Student: The target is ribosome-binding factor A from Bdellovibrionales. Its site combines a helical face with nearby loops and strands.

Target sequence: MKNMGDGRRIARVEREIQATIAQFLIRGFKTPLPGLVTVASVKMPADLRAAKVYVSILGDEKQQDEALDLLQERAFEIQNYIGKELKMRYCPKLTFYLDHATEQVLKVEKILHELELERKANNPGEGSDESDDE

Starting 66-residue minibinder: NEAIYRELQRAAEQNPPEEWGDAGHGILEKYRSQLSSADYKELGERAMDLFLEMQERDEALEALHQ

A model of the two together, with the target as the first chain:
């Protein structure tokens, strides 16, 4: 099938880049990264000239900041590696971001929980079980 | 940092994109101990842009032969 949409091609390239960066982190990164770094996803525009690389870093905030800084410091080196491994016409420019999807979900859930507690405090007896007396 | 960037540009004029990636990285490594992390990252960002510019020229030439 030769008439696949560009979206399917982009998604395939995104997955290939994700895997290739993961390999670089294992084999090509000379300085140990603080924390445990995982490539969570890659997002690319249709022209394939840029790649937003979302990484998950298991560690404290300082380790996360240091790991992200080191990845961005070596972004050119990683760009070159990707171009060689995948024989891409364009070696995409890399920008590294922390994967905040899980954090954003938990943050929203916390806010909703806090609003629910505030609502109960203002309207005792509504929407709560009967054992929760002030 | 402009002097180092001009060295990258001169290498780009002398090498095809597939060879320049290694040459450019070698240039950055040569100066790494003399650069702050911020300056090294800035030069890396500019190198990535130059890489794409070289590849864009090659695509334009390739399109003329389509």
């Amino acid at each position: 099938m030769k008439n696949m949409g560009d979206g399917r091609r982009i998604a395939r390239v995104e997955r290939e880049i994700q895997a290739t960066i993961a390999q670089f982190l294992i084999r090509g990164f000379k300085t140990p990264l603080p924390g445990l770094v995982t490539v969570a996803s890659v997002k690319m525009p249709a022209d394939l000239r840029a790649a937003k690389v979302y990484v998950s870093i298991l560690g404290d905030e300082k380790q996360q900041d240091e790991a992200l800084d080191l990845l961005q410091e070596r972004a050119f080196e990683i760009q070159n590696y990707i171009g060689k491994e995948l024989k891409m016409r364009y070696c995409p420019k890399l920008t590294f971001y922390l994967d905040h999807a899980t954090e954003q979900v938990l943050k929203v859930e916390k806010i909703l929980h806090e609003l629910e507690l505030e609502r109960k405090a203002n309207n005792p007896g509504e929407g709560s079980d009967e054992s929760d007396d002030e | 940092n402009e002097a180092i960037y001009r060295e990258l540009q001169r290498a780009a004029e002398q090498n095809p994109p597939e060879e320049w990636g290694d040459a450019g990285h070698g240039i950055l490594e040569k100066y790494r101990s003399q650069l702050s992390s911020a300056d090294y990252k800035e030069l890396g960002e500019r190198a990535m842009d130059l890489f794409l510019e070289m590849q864009e020229r090659d695509e334009a030439l390739e399109a003329l032969h389509q």

Tutor: All structures and binding outcomes here are computed predictions, not measurements. Each trial makes substitutions in the template, the best binder so far.

Student: The first trial is Gly24Met/His25Ile/Gln55Ile. Gly24 grazes target Phe76, His25 rests on target Glu77, and Gln55 meets target Tyr90 and Cys91, hydrogen-bonding to the latter's backbone.

Tutor: A large predicted loss, with no reliable pose. Isoleucine's side chain cannot make that bond, but any of the three substitutions could be responsible.

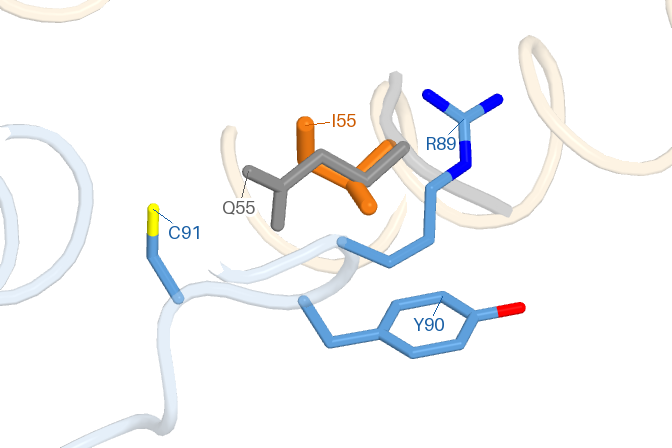
Gln55Ile overlaid on the template's pose near target Arg89, Tyr90 and Cys91, with the old side chain gray, the new orange and the target blue. In every panel, a dashed line is a polar contact in that particular model; the text counts only contacts that most of the models share.

Student: What about Asp22Thr? The aspartate hydrogen-bonds to target Asn80 and forms a salt bridge with target Lys84.

Tutor: The predicted loss is large, and the binder has no convincing placement. This template may depend on those polar links.

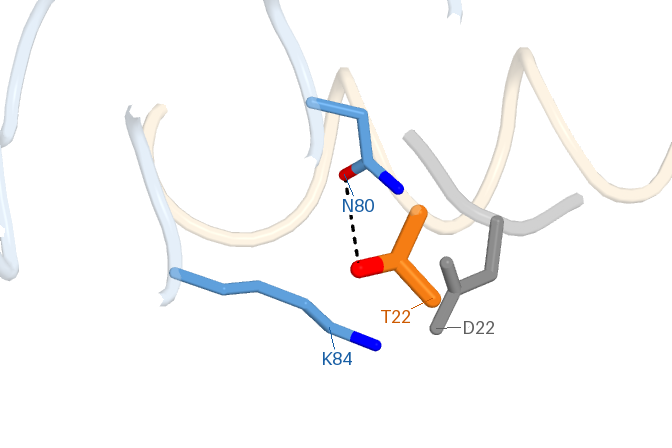
Asp22Thr beside target Asn80 and Lys84.

Student: And Asp22Asn, at those same contacts?

Tutor: Again a large predicted loss without a dependable pose. Asparagine is similar in shape but neutral, suggesting the charge matters in this template.

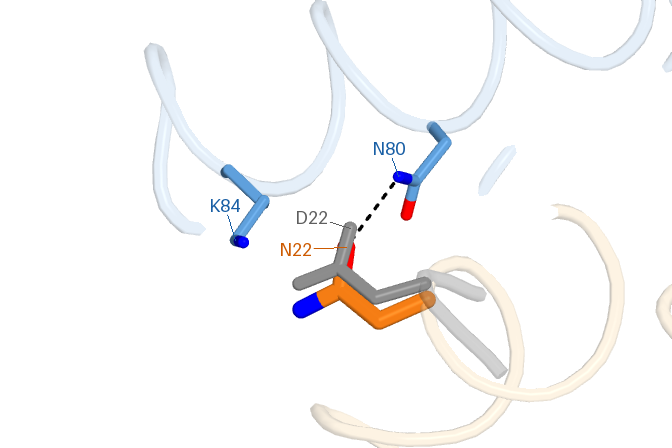
Asp22Asn beside target Asn80 and Lys84.

Student: Next is Gly21Asn/His25Tyr. Gly21 skims target Phe76 and Asn80, while His25 lies against target Glu77.

Tutor: A predicted gain makes this the template. Asn21 contacts target Gln79 and Asn80, hydrogen-bonding to Gln79; Tyr25 covers target Phe76, Glu77 and Asn80, hydrogen-bonding to Glu77. Binder Pro17 and Trp20 now reach target Tyr90. The larger side chains probably seat the second helix better, though their contributions cannot be separated.

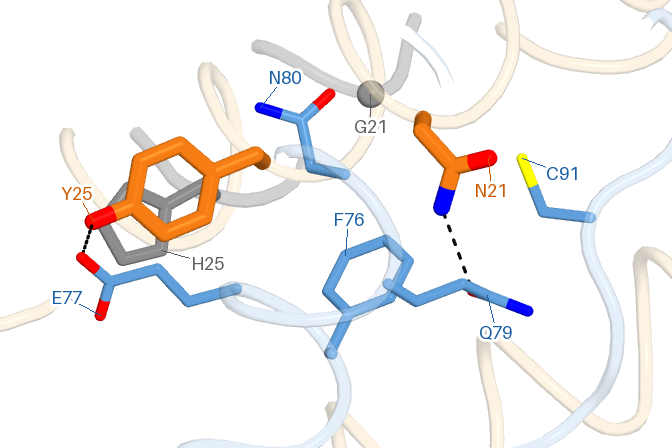
Gly21Asn/His25Tyr with target Phe76, Glu77, Gln79 and Asn80.

Student: Glu18Met/Gln55Phe? Glu18 brushes target Arg89, and Gln55 sits against target Tyr90.

Tutor: This brings a large predicted loss and no trustworthy complex. One or both positions may prefer a polar side chain.

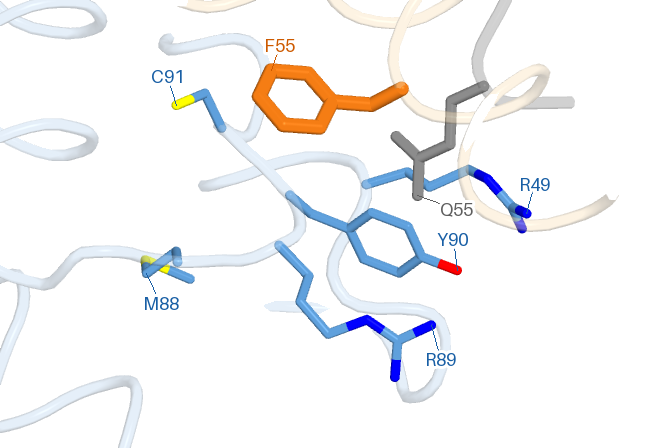
Gln55Phe near target Arg49, Arg89 and Tyr90.

Student: Asp22Asn returns. Asp22 still pairs with target Lys84, but now bonds to target Asn80 through its own backbone.

Tutor: This time it gives a predicted gain and is kept. Asn22 only grazes those partners, while binder Arg32 gains a salt bridge to target Glu77. Perhaps Asn21 and Tyr25 now anchor the helix, making the charge dispensable.

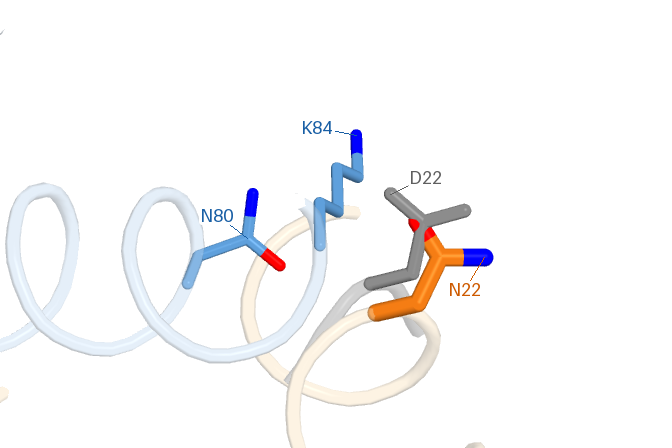
Asp22Asn with target Asn80 and Lys84.

Student: How does Leu8Ile/Asn21Thr/Glu45Gln fare? Leu8 hardly reaches target Phe76, Asn21 hydrogen-bonds to target Gln79 and Asn80, and Glu45 to target Gln72.

Tutor: All three carry forward with a predicted gain. Thr21 nestles against target Gln79, Asn80 and Cys91; Ile8 has no stable target contact and Gln45 only faint ones. Threonine may fit better, but the contacts do not clearly explain the gain.

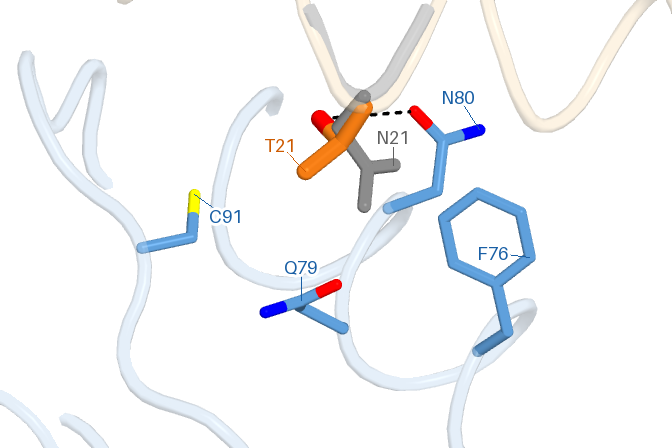
Asn21Thr among target Phe76, Gln79, Asn80 and Cys91.

Student: Then Gly44Ile/Leu52Trp/Asp58Arg. Gly44 skims target Phe76, Leu52 leans on target Arg49, and Asp58 hydrogen-bonds to target Tyr90.

Tutor: A large predicted loss, leaving the pose uncertain. All three add bulk, so crowding is plausible.

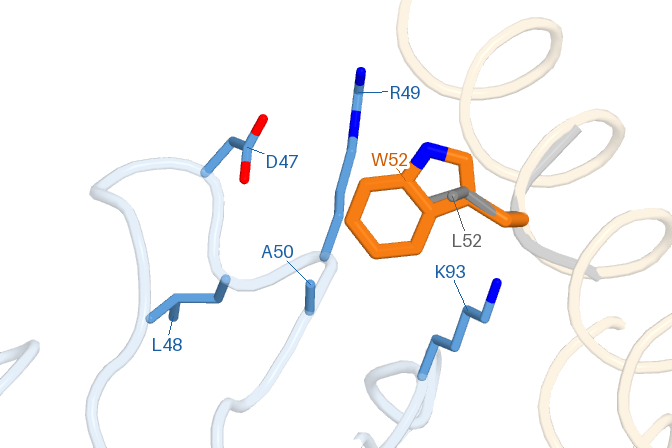
Leu52Trp overlaid on the template's pose near target Arg49 and Lys93.

Student: Asn22Phe/Glu59Arg? Here Asn22 hydrogen-bonds to target Asn80 and Lys84, and Glu59 pairs with target Arg49.

Tutor: The pair suffers a large predicted loss, with no reliable placement. Arg59 might repel target Arg49, though the phenylalanine could also contribute.

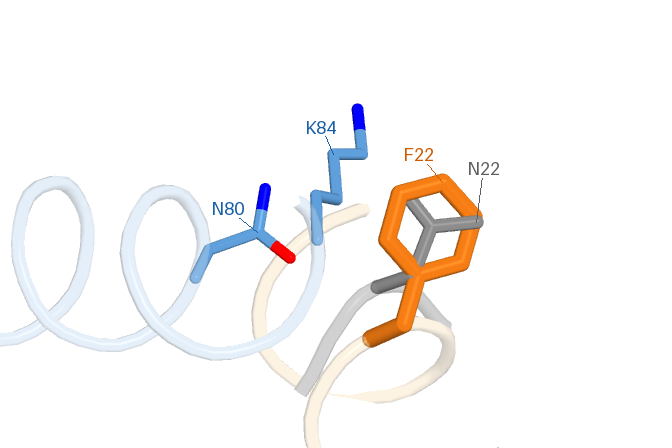
Asn22Phe overlaid on the template's pose beside target Asn80 and Lys84.

Student: What of Lys41Ser/Asp49Gln? Lys41 lies along target Gln72 and Glu73; binder Asp49 forms a salt bridge with target Lys93.

Tutor: Another large predicted loss, and no convincing complex emerges. Shortening one side chain and neutralizing the other probably weakens the third helix's hold.

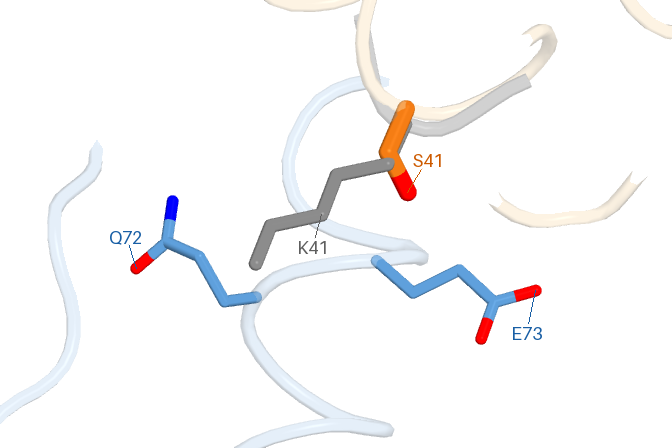
Lys41Ser overlaid on the template's pose beside target Gln72 and Glu73.

Student: Now Trp20Phe/Thr21Ser/Tyr25Phe. Trp20 touches target Tyr90; Thr21 meets target Gln79, Asn80 and Cys91; Tyr25 covers target Phe76, Glu77 and Asn80.

Tutor: Conservative as they look, they produce a large predicted loss and no settled pose. Each trims a contacting side chain, which together may remove too much packing.

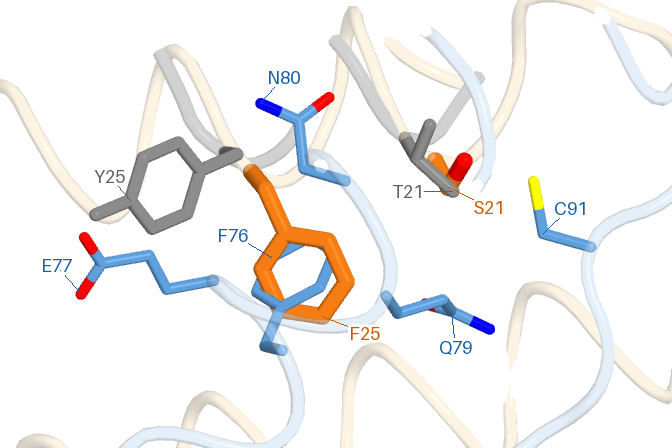
Thr21Ser/Tyr25Phe overlaid on the template's pose near target Phe76, Glu77, Gln79 and Asn80.

Student: And Arg32Glu/Leu52Gln? Arg32 sits near target Arg74, and Leu52 against target Arg49.

Tutor: The result is a predicted gain and a new template. Glu32 forms a salt bridge with target Arg74, which also gains a hydrogen bond from binder Tyr40. Gln52 bonds to the backbone of target Arg49. Turning repulsion into attraction likely helps, though neither substitution is tested alone.

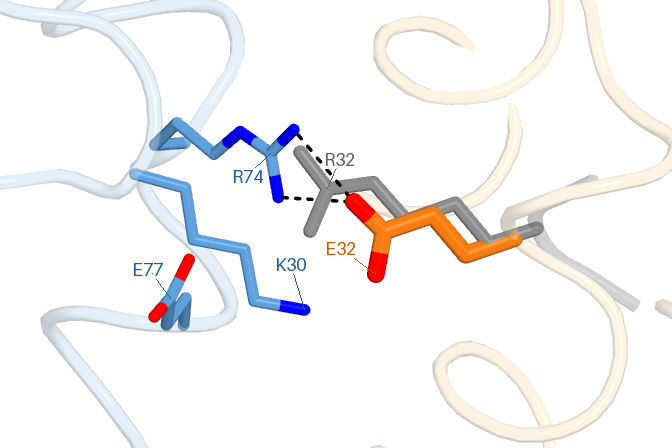
Arg32Glu with target Lys30, Arg74 and Glu77.

Student: Gln52Trp/Asp58Met? Gln52 makes that backbone bond, and Asp58 hydrogen-bonds to target Tyr90.

Tutor: There is a large predicted loss. Trp52 rests on target Arg49 and Lys93, and Met58 on target Tyr90, but packing apparently cannot replace the hydrogen bonds. Contacts along the binder's second helix also shift.

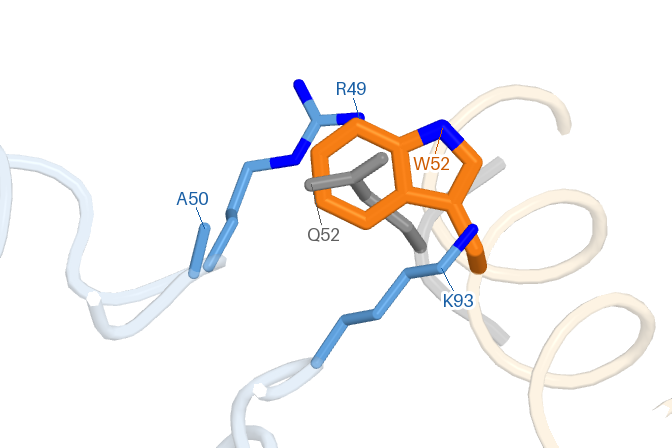
Gln52Trp near target Arg49, Ala50 and Lys93.

Student: Next, Gly24Lys/Leu28Lys/Phe51Val. Leu28 and Phe51 press against target Phe76, which Gly24 brushes.

Tutor: The predicted loss is large, with no credible pose. Adding two charges and shrinking Phe51 probably spoils the hydrophobic cradle around the target's ring.

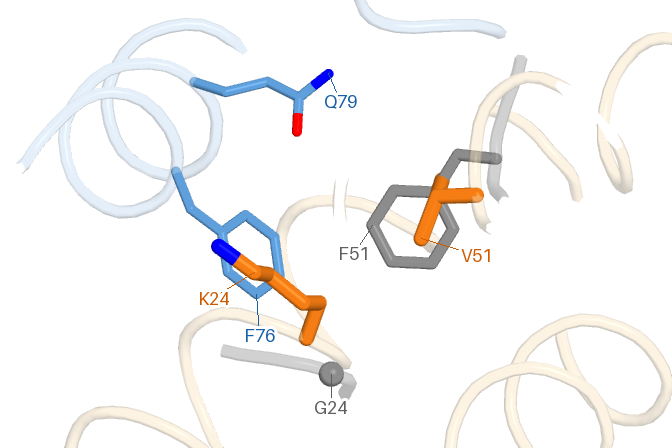
Gly24Lys/Phe51Val overlaid on the template's pose near target Phe76 and Gln79.

Student: Glu18Asn/Glu32Phe? Glu18 bonds backbone to backbone with target Arg89, and Glu32 pairs with target Arg74.

Tutor: A large predicted loss follows. Asn18 keeps the backbone bond and lies against target Arg89, but Phe32 finds no steady partner. The missing salt bridge is a likely contributor.

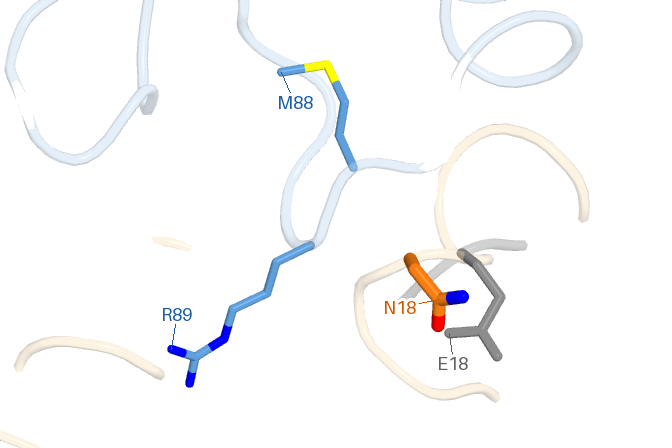
Glu18Asn beside target Met88 and Arg89.

Student: What about Glu18Ile/Asp49Gly? Glu18 has that same backbone bond, and binder Asp49 pairs with target Lys93.

Tutor: That is a predicted loss, though a smaller one. Ile18 retains the bond and touches target Lys87, while Gly49 loses steady contact. Removing the salt bridge may hurt, as may glycine's tendency to loosen helices.

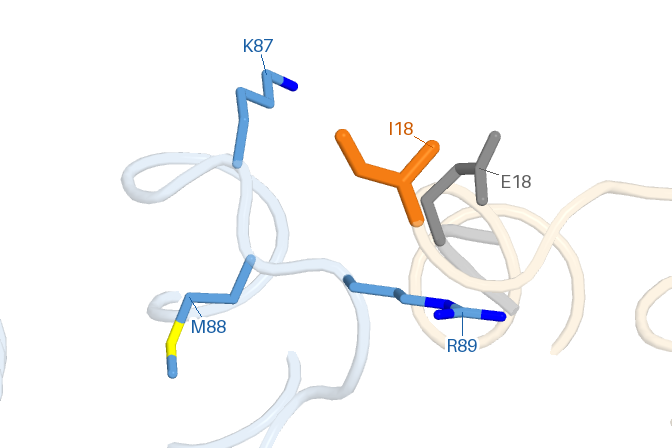
Glu18Ile beside target Lys87, Met88 and Arg89.

Student: Thr21Gln/Gly44Ser? Thr21 sits among target Gln79, Asn80 and Cys91, and Gly44 grazes target Phe76.

Tutor: It comes out as a large predicted loss. Gln21 keeps those partners, and both new residues press on target Phe76. The contacts do not explain this, though crowding is possible.

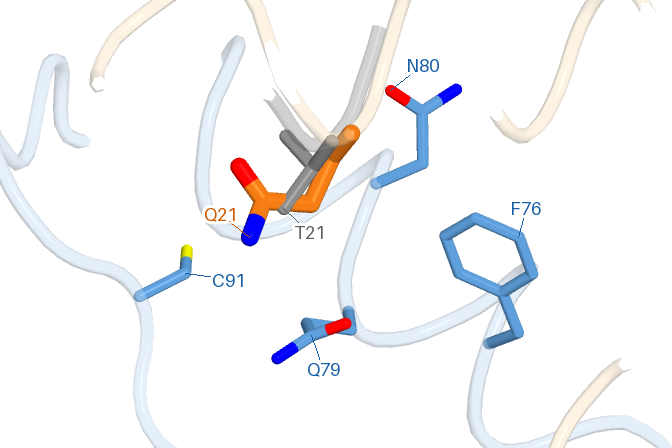
Thr21Gln among target Phe76, Gln79, Asn80 and Cys91.

Student: And Asn22Leu? The backbone of Asn22 hydrogen-bonds to target Asn80.

Tutor: Predicted binding is essentially unchanged, so the template stays. Leu22 keeps the backbone bond, suggesting the side chain now contributes little.

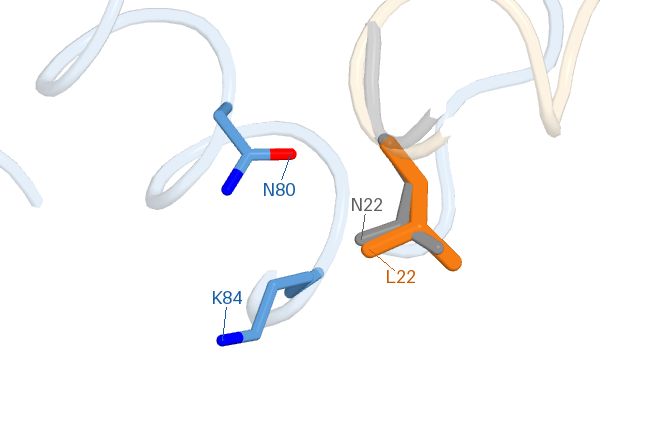
Asn22Leu beside target Asn80 and Lys84.

Student: Which design is best overall?

Tutor: The one carrying Leu8Ile/Gly21Thr/Asp22Asn/His25Tyr/Arg32Glu/Glu45Gln/Leu52Gln, a large predicted gain over the start with a confidently modelled interface.

Final sequence: NEAIYREIQRAAEQNPPEEWTNAGYGILEKYESQLSSADYKELGQRAMDLFQEMQERDEALEALHQ

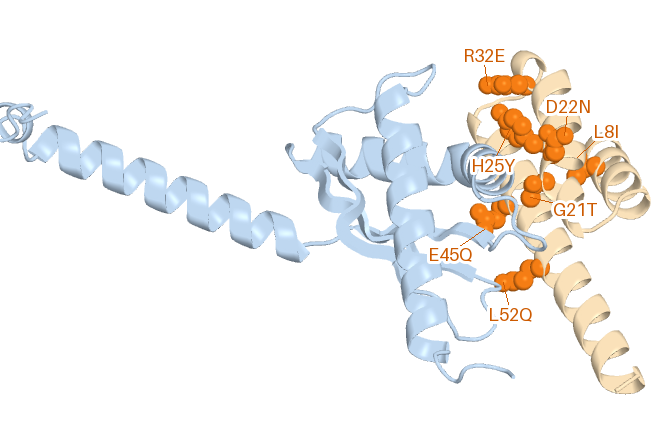
The final complex, with the target pale blue, the binder pale orange and side chains differing from the start as orange spheres.

Student: So what does this target want from a binder?

Tutor: The predictions favor hydrophobic packing around target Phe76, supplied by binder Tyr25, Leu28, Ala47, Met48 and Phe51. Compact Thr21 fits beside target Gln79 and Asn80, while binder Pro17 and Trp20 cover target Tyr90.

Around that core, they favor acidic side chains facing the target's positive charges: binder Glu32 toward Arg74, Asp49 toward Lys93, Glu56 and Glu59 toward Arg49, and Glu62 toward Arg89. Binder positions 52 and 58 appear to suit hydrogen-bonding side chains.

They argue against charge or added bulk near target Phe76, trimming the binder's packing residues, and trading salt bridges or side-chain hydrogen bonds for greasy contacts, although most of that evidence comes from combined substitutions. Binder position 22 seems to need its negative charge only until its neighbors hold the helix in place.